Biochemist: A phenylalanine on one of the target's helices lies in the middle of this site, ringed by binder side chains. The target is a PEP-utilising enzyme mobile domain-containing protein from Actinomycetota, and the binder is a nanobody, numbered sequentially.

The target sequence is: MTTIGQGQVAFAGAVEGVVAHADDVQQVFGLMQRPDLDEVILLTESASATAVVPLLAKVRGVICRSGGMTSHLALVSREFGLPCIMGAELEPDEVLEGRRVRLAEDGTIALA

The starting nanobody is: EVQLQASGGGFVQPGGSLRLSCAASGATFNLLIMGWFRQAPGKEREFVSAIDLRGLDTHYYADSVKGRFTISRDNSKNTVYLQMNSLRAEDTATYYCAWLMLYGPGDPYLYWGQGTQVTVSS

Predicted complex (target, then binder):
Amino acid sequence: MTTIGQGQVAFAGAVEGVVAHADDVQQVFGLMQRPDLDEVILLTESASATAVVPLLAKVRGVICRSGGMTSHLALVSREFGLPCIMGAELEPDEVLEGRRVRLAEDGTIALA
Amino acid sequence: EVQLQASGGGFVQPGGSLRLSCAASGATFNLLIMGWFRQAPGKEREFVSAIDLRGLDTHYYADSVKGRFTISRDNSKNTVYLQMNSLRAEDTATYYCAWLMLYGPGDPYLYWGQGTQVTVSS
């Protein structure tokens, strides 16, 4: 298991899932149509993107590369009881779409 | 219950124009984003355009339609329009509108309207 990043824990949970990017409106609409969202870990760049909020009720976890503990994404994630890591710094710096990852309760992100 | 009514399709020659409408009823207070999608026979449904309805009316376009299609809304109605100019044969498809709605915990929705046919041909 390879650690690829770390962030601030907005809501703790140990979960494993398949990464899907949610950085534009096309990706949000596409994801809303997937039958397997309960296996998905969202990866998004913006903590203030309200378009992703409907996905937060369906996905297994969320990683956001920006924002902090008072962001809208963090607040909504806590309301849903959704494992959420904010301000994530990921290595290597590449697209993780389709990769299986593990979120640890301490904010560690690893390839599964 | 949200109901979506898409209309405005038809037959048009290349270079022509059509205006599609999508009217929503039932839950308009919670509308976040309206999107237009299209599906040609034998192809997967593809994104065309979207408008974010909260405050700034941010507009999104697929590269294939940018500069030719314009999405807009009527402030006095729950209606979003897609103005399609300079139509090409490859724009021939069934066009669908979809509404992404925001609700509190556990209840987000994506709703699809019935399709309207656009045919661009000789």

How do they meet?

Structural biologist: Every structure and binding change here is a computed prediction, not a measurement. That phenylalanine is target F29, touched by binder I33, F37, L100 and L110. Target V25 lies against binder I33, F47, A50 and Y60, and target P54 against binder L32 and L100.

Biochemist: What happens to binding when the nanobody carries R54K and L100F?

Structural biologist: It is predicted to deteriorate. Binder R54 in CDR2 hydrogen-bonds to target T50, and L100 in CDR3 sits among target F29, M32 and P54. The variant has no reliable pose. A ring may crowd that space, but either substitution could be responsible.

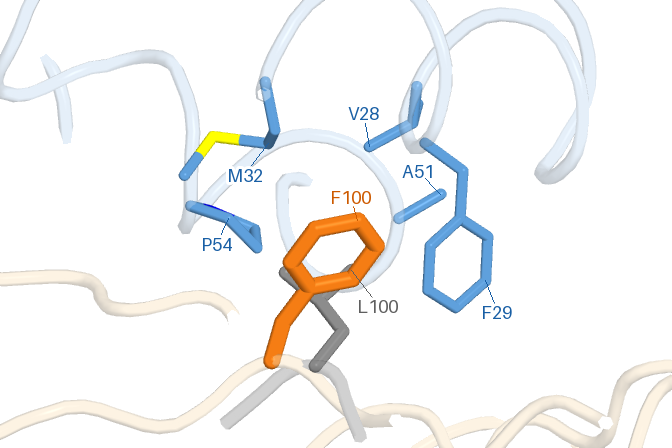
L100F near target F29, M32 and P54, with the old side chain gray, the new one orange and target residues blue. Dashes in these pictures mark polar contacts in a single prediction; the text counts only contacts that most of the models share.

Biochemist: Where does L102V land relative to the starting design?

Structural biologist: On par, by prediction. The shorter CDR3 side chain loses target V53, while hydrogen bonds appear from binder R54 to the target's T50 backbone and between the binder's P108 backbone and target K58. These may offset the loss.

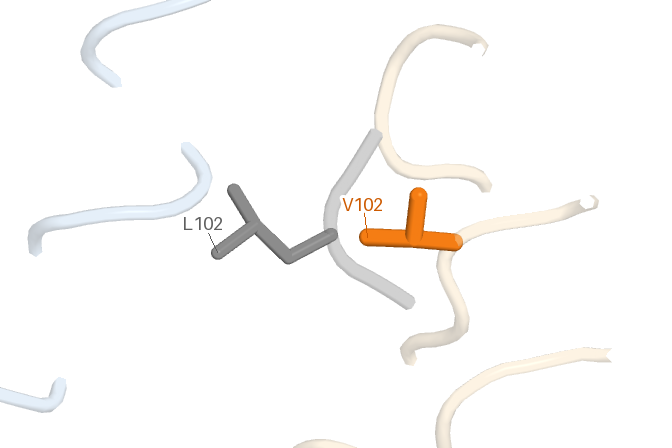
L102V, with the old binder laid onto the new pose.

Biochemist: Does R54T with P105F improve binding?

Structural biologist: No, it is modelled as roughly neutral. Threonine gives up the hydrogen bond to target T50 and only grazes it. In CDR3, phenylalanine brushes target F80 where proline has no lasting contact, and binder L102 leaves target V53. Arginine's hydrogen bond seems dispensable here.

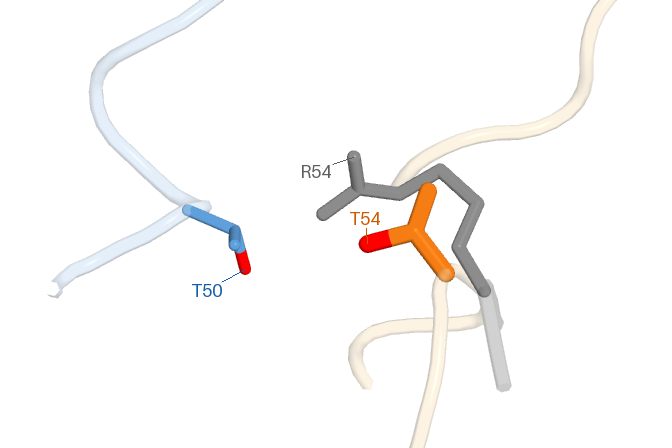
R54T near target T50, with the old binder laid onto the new pose.

Biochemist: Does G35I with G106A hurt binding?

Structural biologist: Yes, predicted binding suffers. Binder G35 in CDR1 lies just within reach of target F29, while G106 in CDR3 has no stable contact. The variant cannot be placed with confidence, so I can only infer that isoleucine takes room F29 needs.

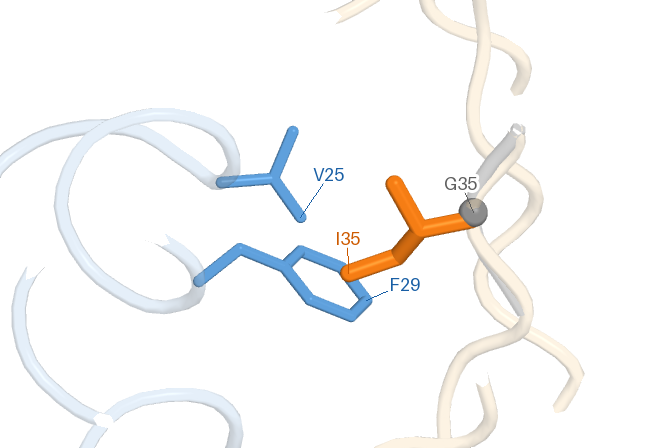
G35I near target V25 and F29, with the variant laid onto the earlier pose.

Biochemist: What happens with A50V and P105L?

Structural biologist: Binding is expected to weaken. Binder A50 in CDR2 rests against target V25, whereas P105 has no consistent partner. Valine might be too bulky there, but no dependable pose emerges to separate the effects. The starting design remains the current lead.

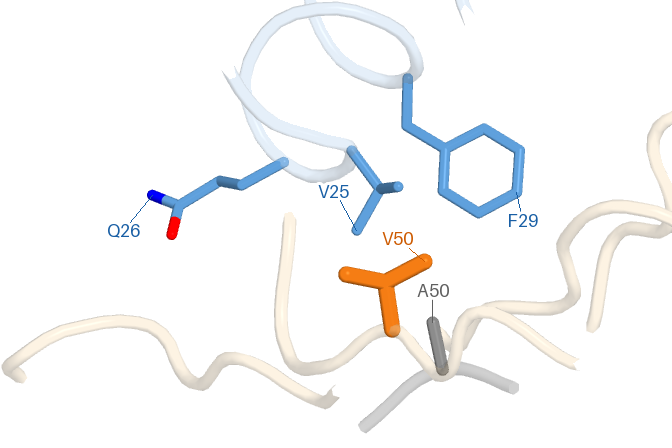
A50V near target V25, Q26 and F29.

Biochemist: Where does L32Y land against the current lead?

Structural biologist: Level with it in the predictions, so it is not kept. Tyrosine preserves this CDR1 position's contact with target P54 and adds a hydrogen bond to the target's T50 backbone. That bond may only repay the cost of displacing water.

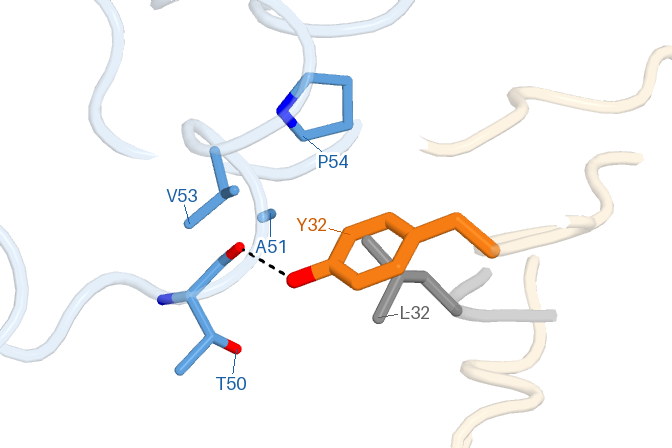
L32Y near target T50, A51, V53 and P54.

Biochemist: Does L100I improve binding?

Structural biologist: Yes, it is predicted to, and it becomes the current lead. Isoleucine touches target F29, M32 and P54 just as leucine does, but branches closer to the backbone. Binder P108 gains packing and a backbone hydrogen bond with target K58, while binder I33 and L102 lose target V25 and V53, respectively. The altered shape may reseat CDR3.

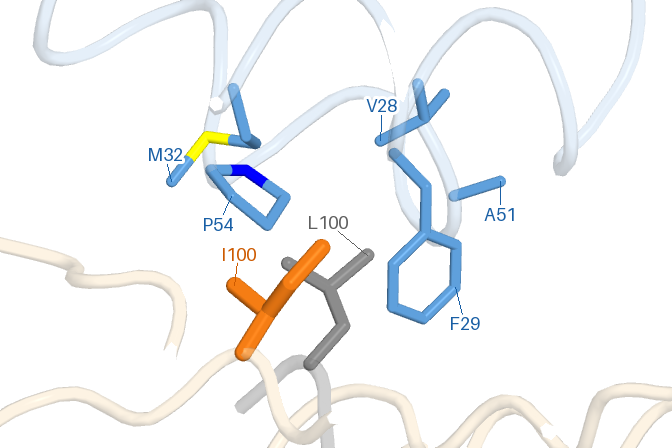
L100I near target F29, M32 and P54.

Biochemist: Does adding D52V and P108S hurt?

Structural biologist: No, it helps computed binding, and both carry forward. In CDR2, an aspartate skimming target T50 and A51 becomes a valine resting on T50, perhaps avoiding a partly buried charge. Serine gives up proline's packing on target A57 and K58, but keeps the P54 contact and the backbone bond to K58, and hydrogen-bonds to the P54 backbone.

Binder L102 and P105 also reach target F80, and binder G106 bonds backbone to backbone with target A57, although binder D107 loses its salt bridge to target K58. Neither substitution can be credited alone.

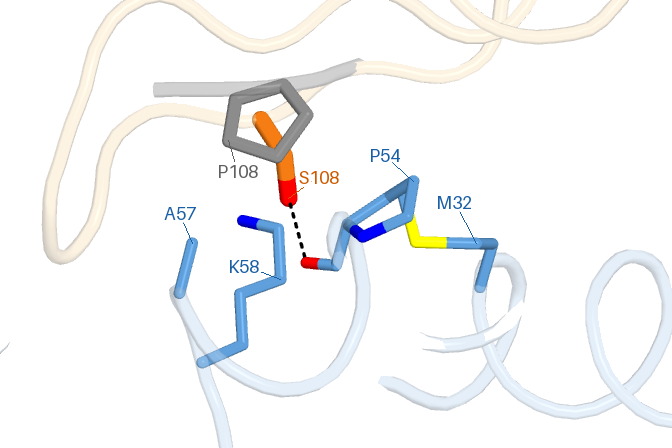
P108S near target M32, P54, A57 and K58.

Biochemist: What happens in the trial of L102F and P105L?

Structural biologist: Modelled binding declines. Both original side chains lean on target F80. Phenylalanine meets target V53 instead, leucine finds no lasting partner, and binder G106 loses its bond to target A57. The pair seems to disturb how this loop lies.

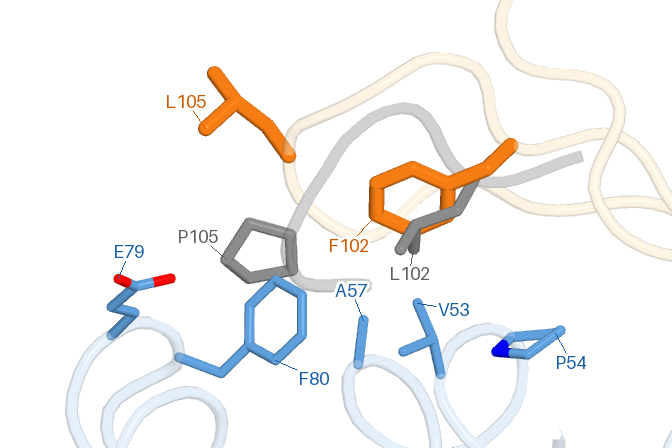
L102F and P105L near target V53, P54, A57 and F80.

Biochemist: Where does G35V with L102H land?

Structural biologist: Far below the current lead, by prediction, and without a trustworthy pose. Valine adds bulk where glycine just reaches target F29, and histidine puts a polar ring where leucine meets target F80. Both trials enlarging binder G35 fare worse, which suggests crowding, though neither isolates it.

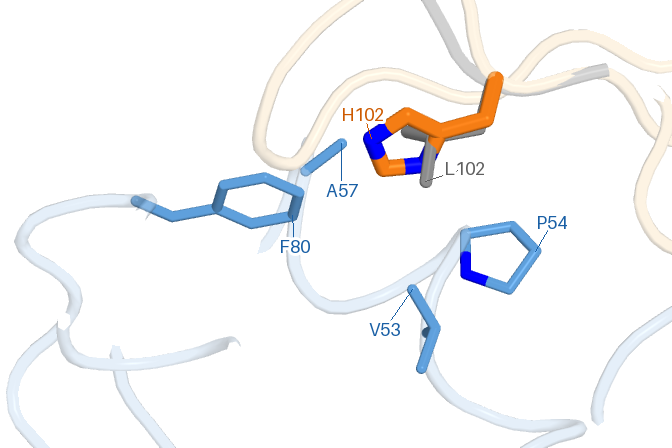
L102H near target V53, P54, A57 and F80, with the variant laid onto the earlier pose.

Biochemist: Does G106D with S108K improve binding?

Structural biologist: No, it makes predicted binding much worse. Neither new residue holds a contact, so the hydrogen bonds to target P54, A57 and K58 disappear, and binder L102 and P105 leave target F80. Binder Y109 picks up target M32 and K58 instead. Lysine may be repelled by target K58, or aspartate may distort the loop.

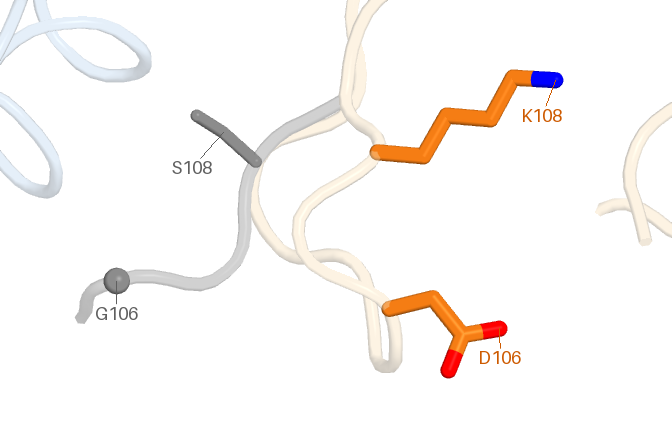
S108K and G106D, with the old binder laid onto the new pose.

Biochemist: Does L32F hurt binding?

Structural biologist: No, it is expected to help, and it joins the current lead. Leucine touches target P54, whereas phenylalanine spans T50, V53 and P54, and binder I33 regains target V25. Broader nonpolar contact could contribute, though tyrosine's neutral result in the starting design shows that a ring is no guarantee.

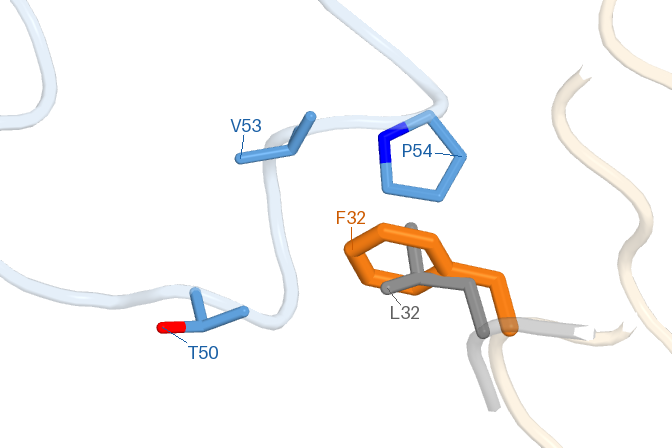
L32F near target T50, V53 and P54.

Biochemist: What happens with G106R?

Structural biologist: Computed binding stays level, so glycine remains. A hydrogen bond to the target's V59 backbone replaces the one to A57, and binder W112 loses target Q33. This position can evidently accept a large, charged side chain.

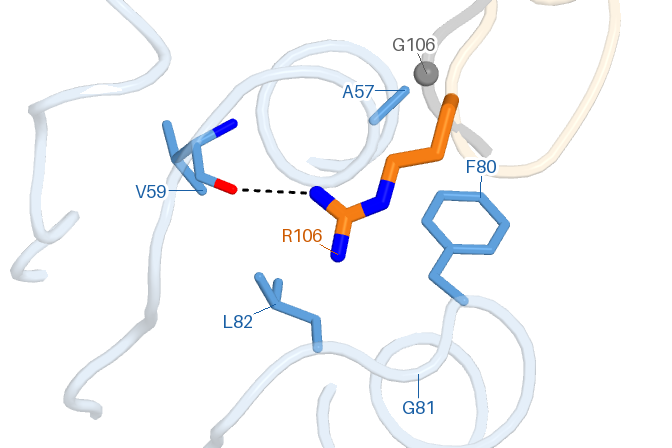
G106R near target A57, V59 and F80.

Biochemist: Where does I33W with S108D land?

Structural biologist: Far below the current lead in predicted binding. Binder I33 in CDR1 fits among target V25, F29 and A51, and binder S108 hydrogen-bonds to the target's P54 backbone. Tryptophan may overfill the first site, and charged aspartate cannot donate that bond. With no credible pose, both explanations are conjecture.

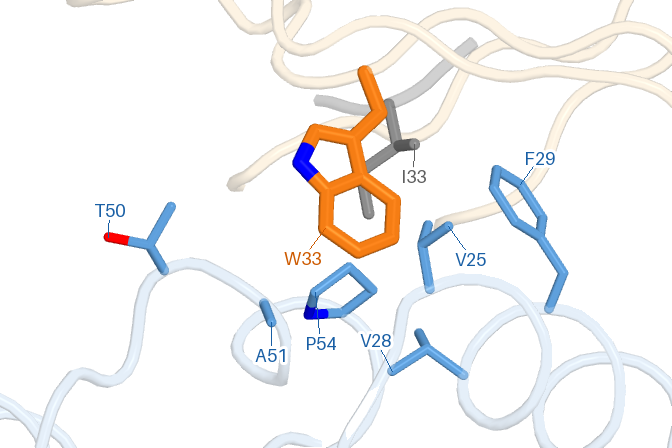
I33W near target V25, F29, A51 and P54.

Biochemist: Does F32S improve binding?

Structural biologist: No, the prediction is roughly neutral, and phenylalanine stays. Serine loses target T50 and V53 and hardly reaches P54, which binder I33 now contacts. The contacts do not really explain why losing the ring costs so little.

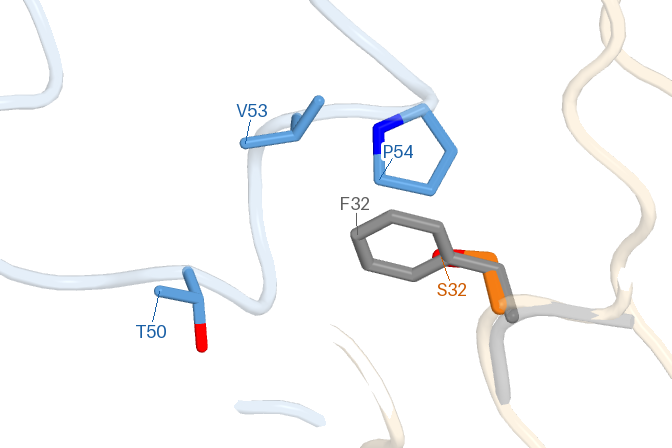
F32S near target T50, V53 and P54.

Biochemist: Does L31V with S108V hurt?

Structural biologist: No, modelled binding improves, and both are kept. Binder position 31 in CDR1 has no persistent contact before or after. At 108, valine trades serine's hydrogen bonds for packing against target M32, P54, A57 and K58. Binder R54 gains target T50 and binder L102 gains target P54, while binder I33 loses target A51. Filling the largely nonpolar hollow around binder V108 is a plausible reason, but this trial does not isolate it.

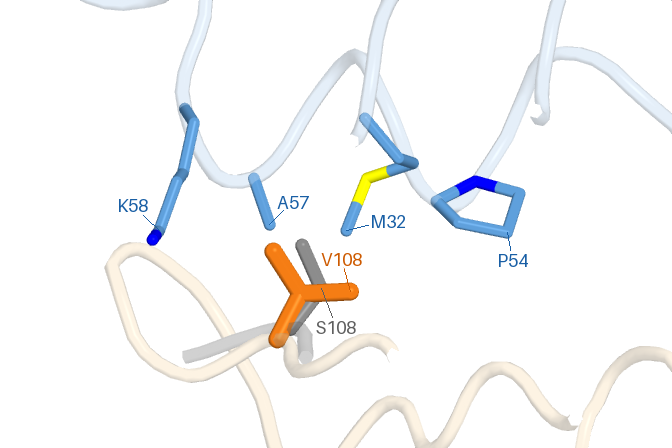
S108V near target M32, P54, A57 and K58.

Biochemist: Which design is best overall?

Structural biologist: The one carrying L31V, L32F, D52V, L100I and P108V. It is predicted to bind far better than the start, and its interface is modelled with confidence.

Its sequence is: EVQLQASGGGFVQPGGSLRLSCAASGATFNVFIMGWFRQAPGKEREFVSAIVLRGLDTHYYADSVKGRFTISRDNSKNTVYLQMNSLRAEDTATYYCAWIMLYGPGDVYLYWGQGTQVTVSS

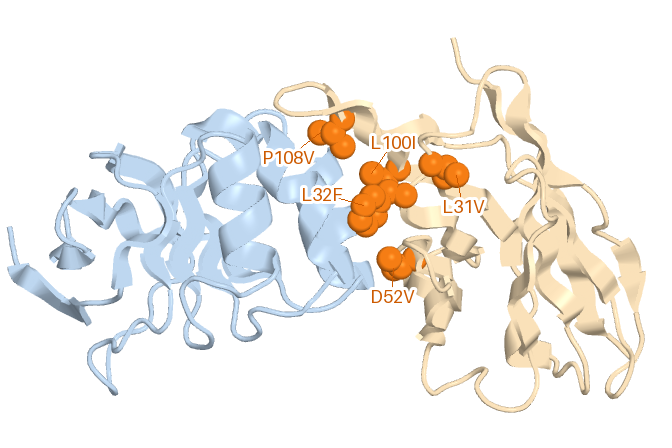
The final complex, with the target pale blue, the binder pale orange and side chains that differ from the start as orange spheres.

Biochemist: What does this target want from a binder?

Structural biologist: The predictions favor closely fitted nonpolar side chains. Binder I33, F37, A98, I100 and L110 surround target F29, while I33, F47, A50 and Y60 cover target V25. Isoleucine at binder position 100 and phenylalanine at 32 each bring a predicted gain alone, although serine does about as well at 32. Valines at 52 and 108 are favored within paired substitutions. In CDR3, the preferred arrangement keeps binder L102 in contact, P105 on target F80, and a hydrogen bond from position 106 to the target's backbone.

The predictions argue against extra bulk at binder positions 33, 35, 50 and 100, rings at 102, and either charge at 108. All those warnings come from paired substitutions, so each is provisional.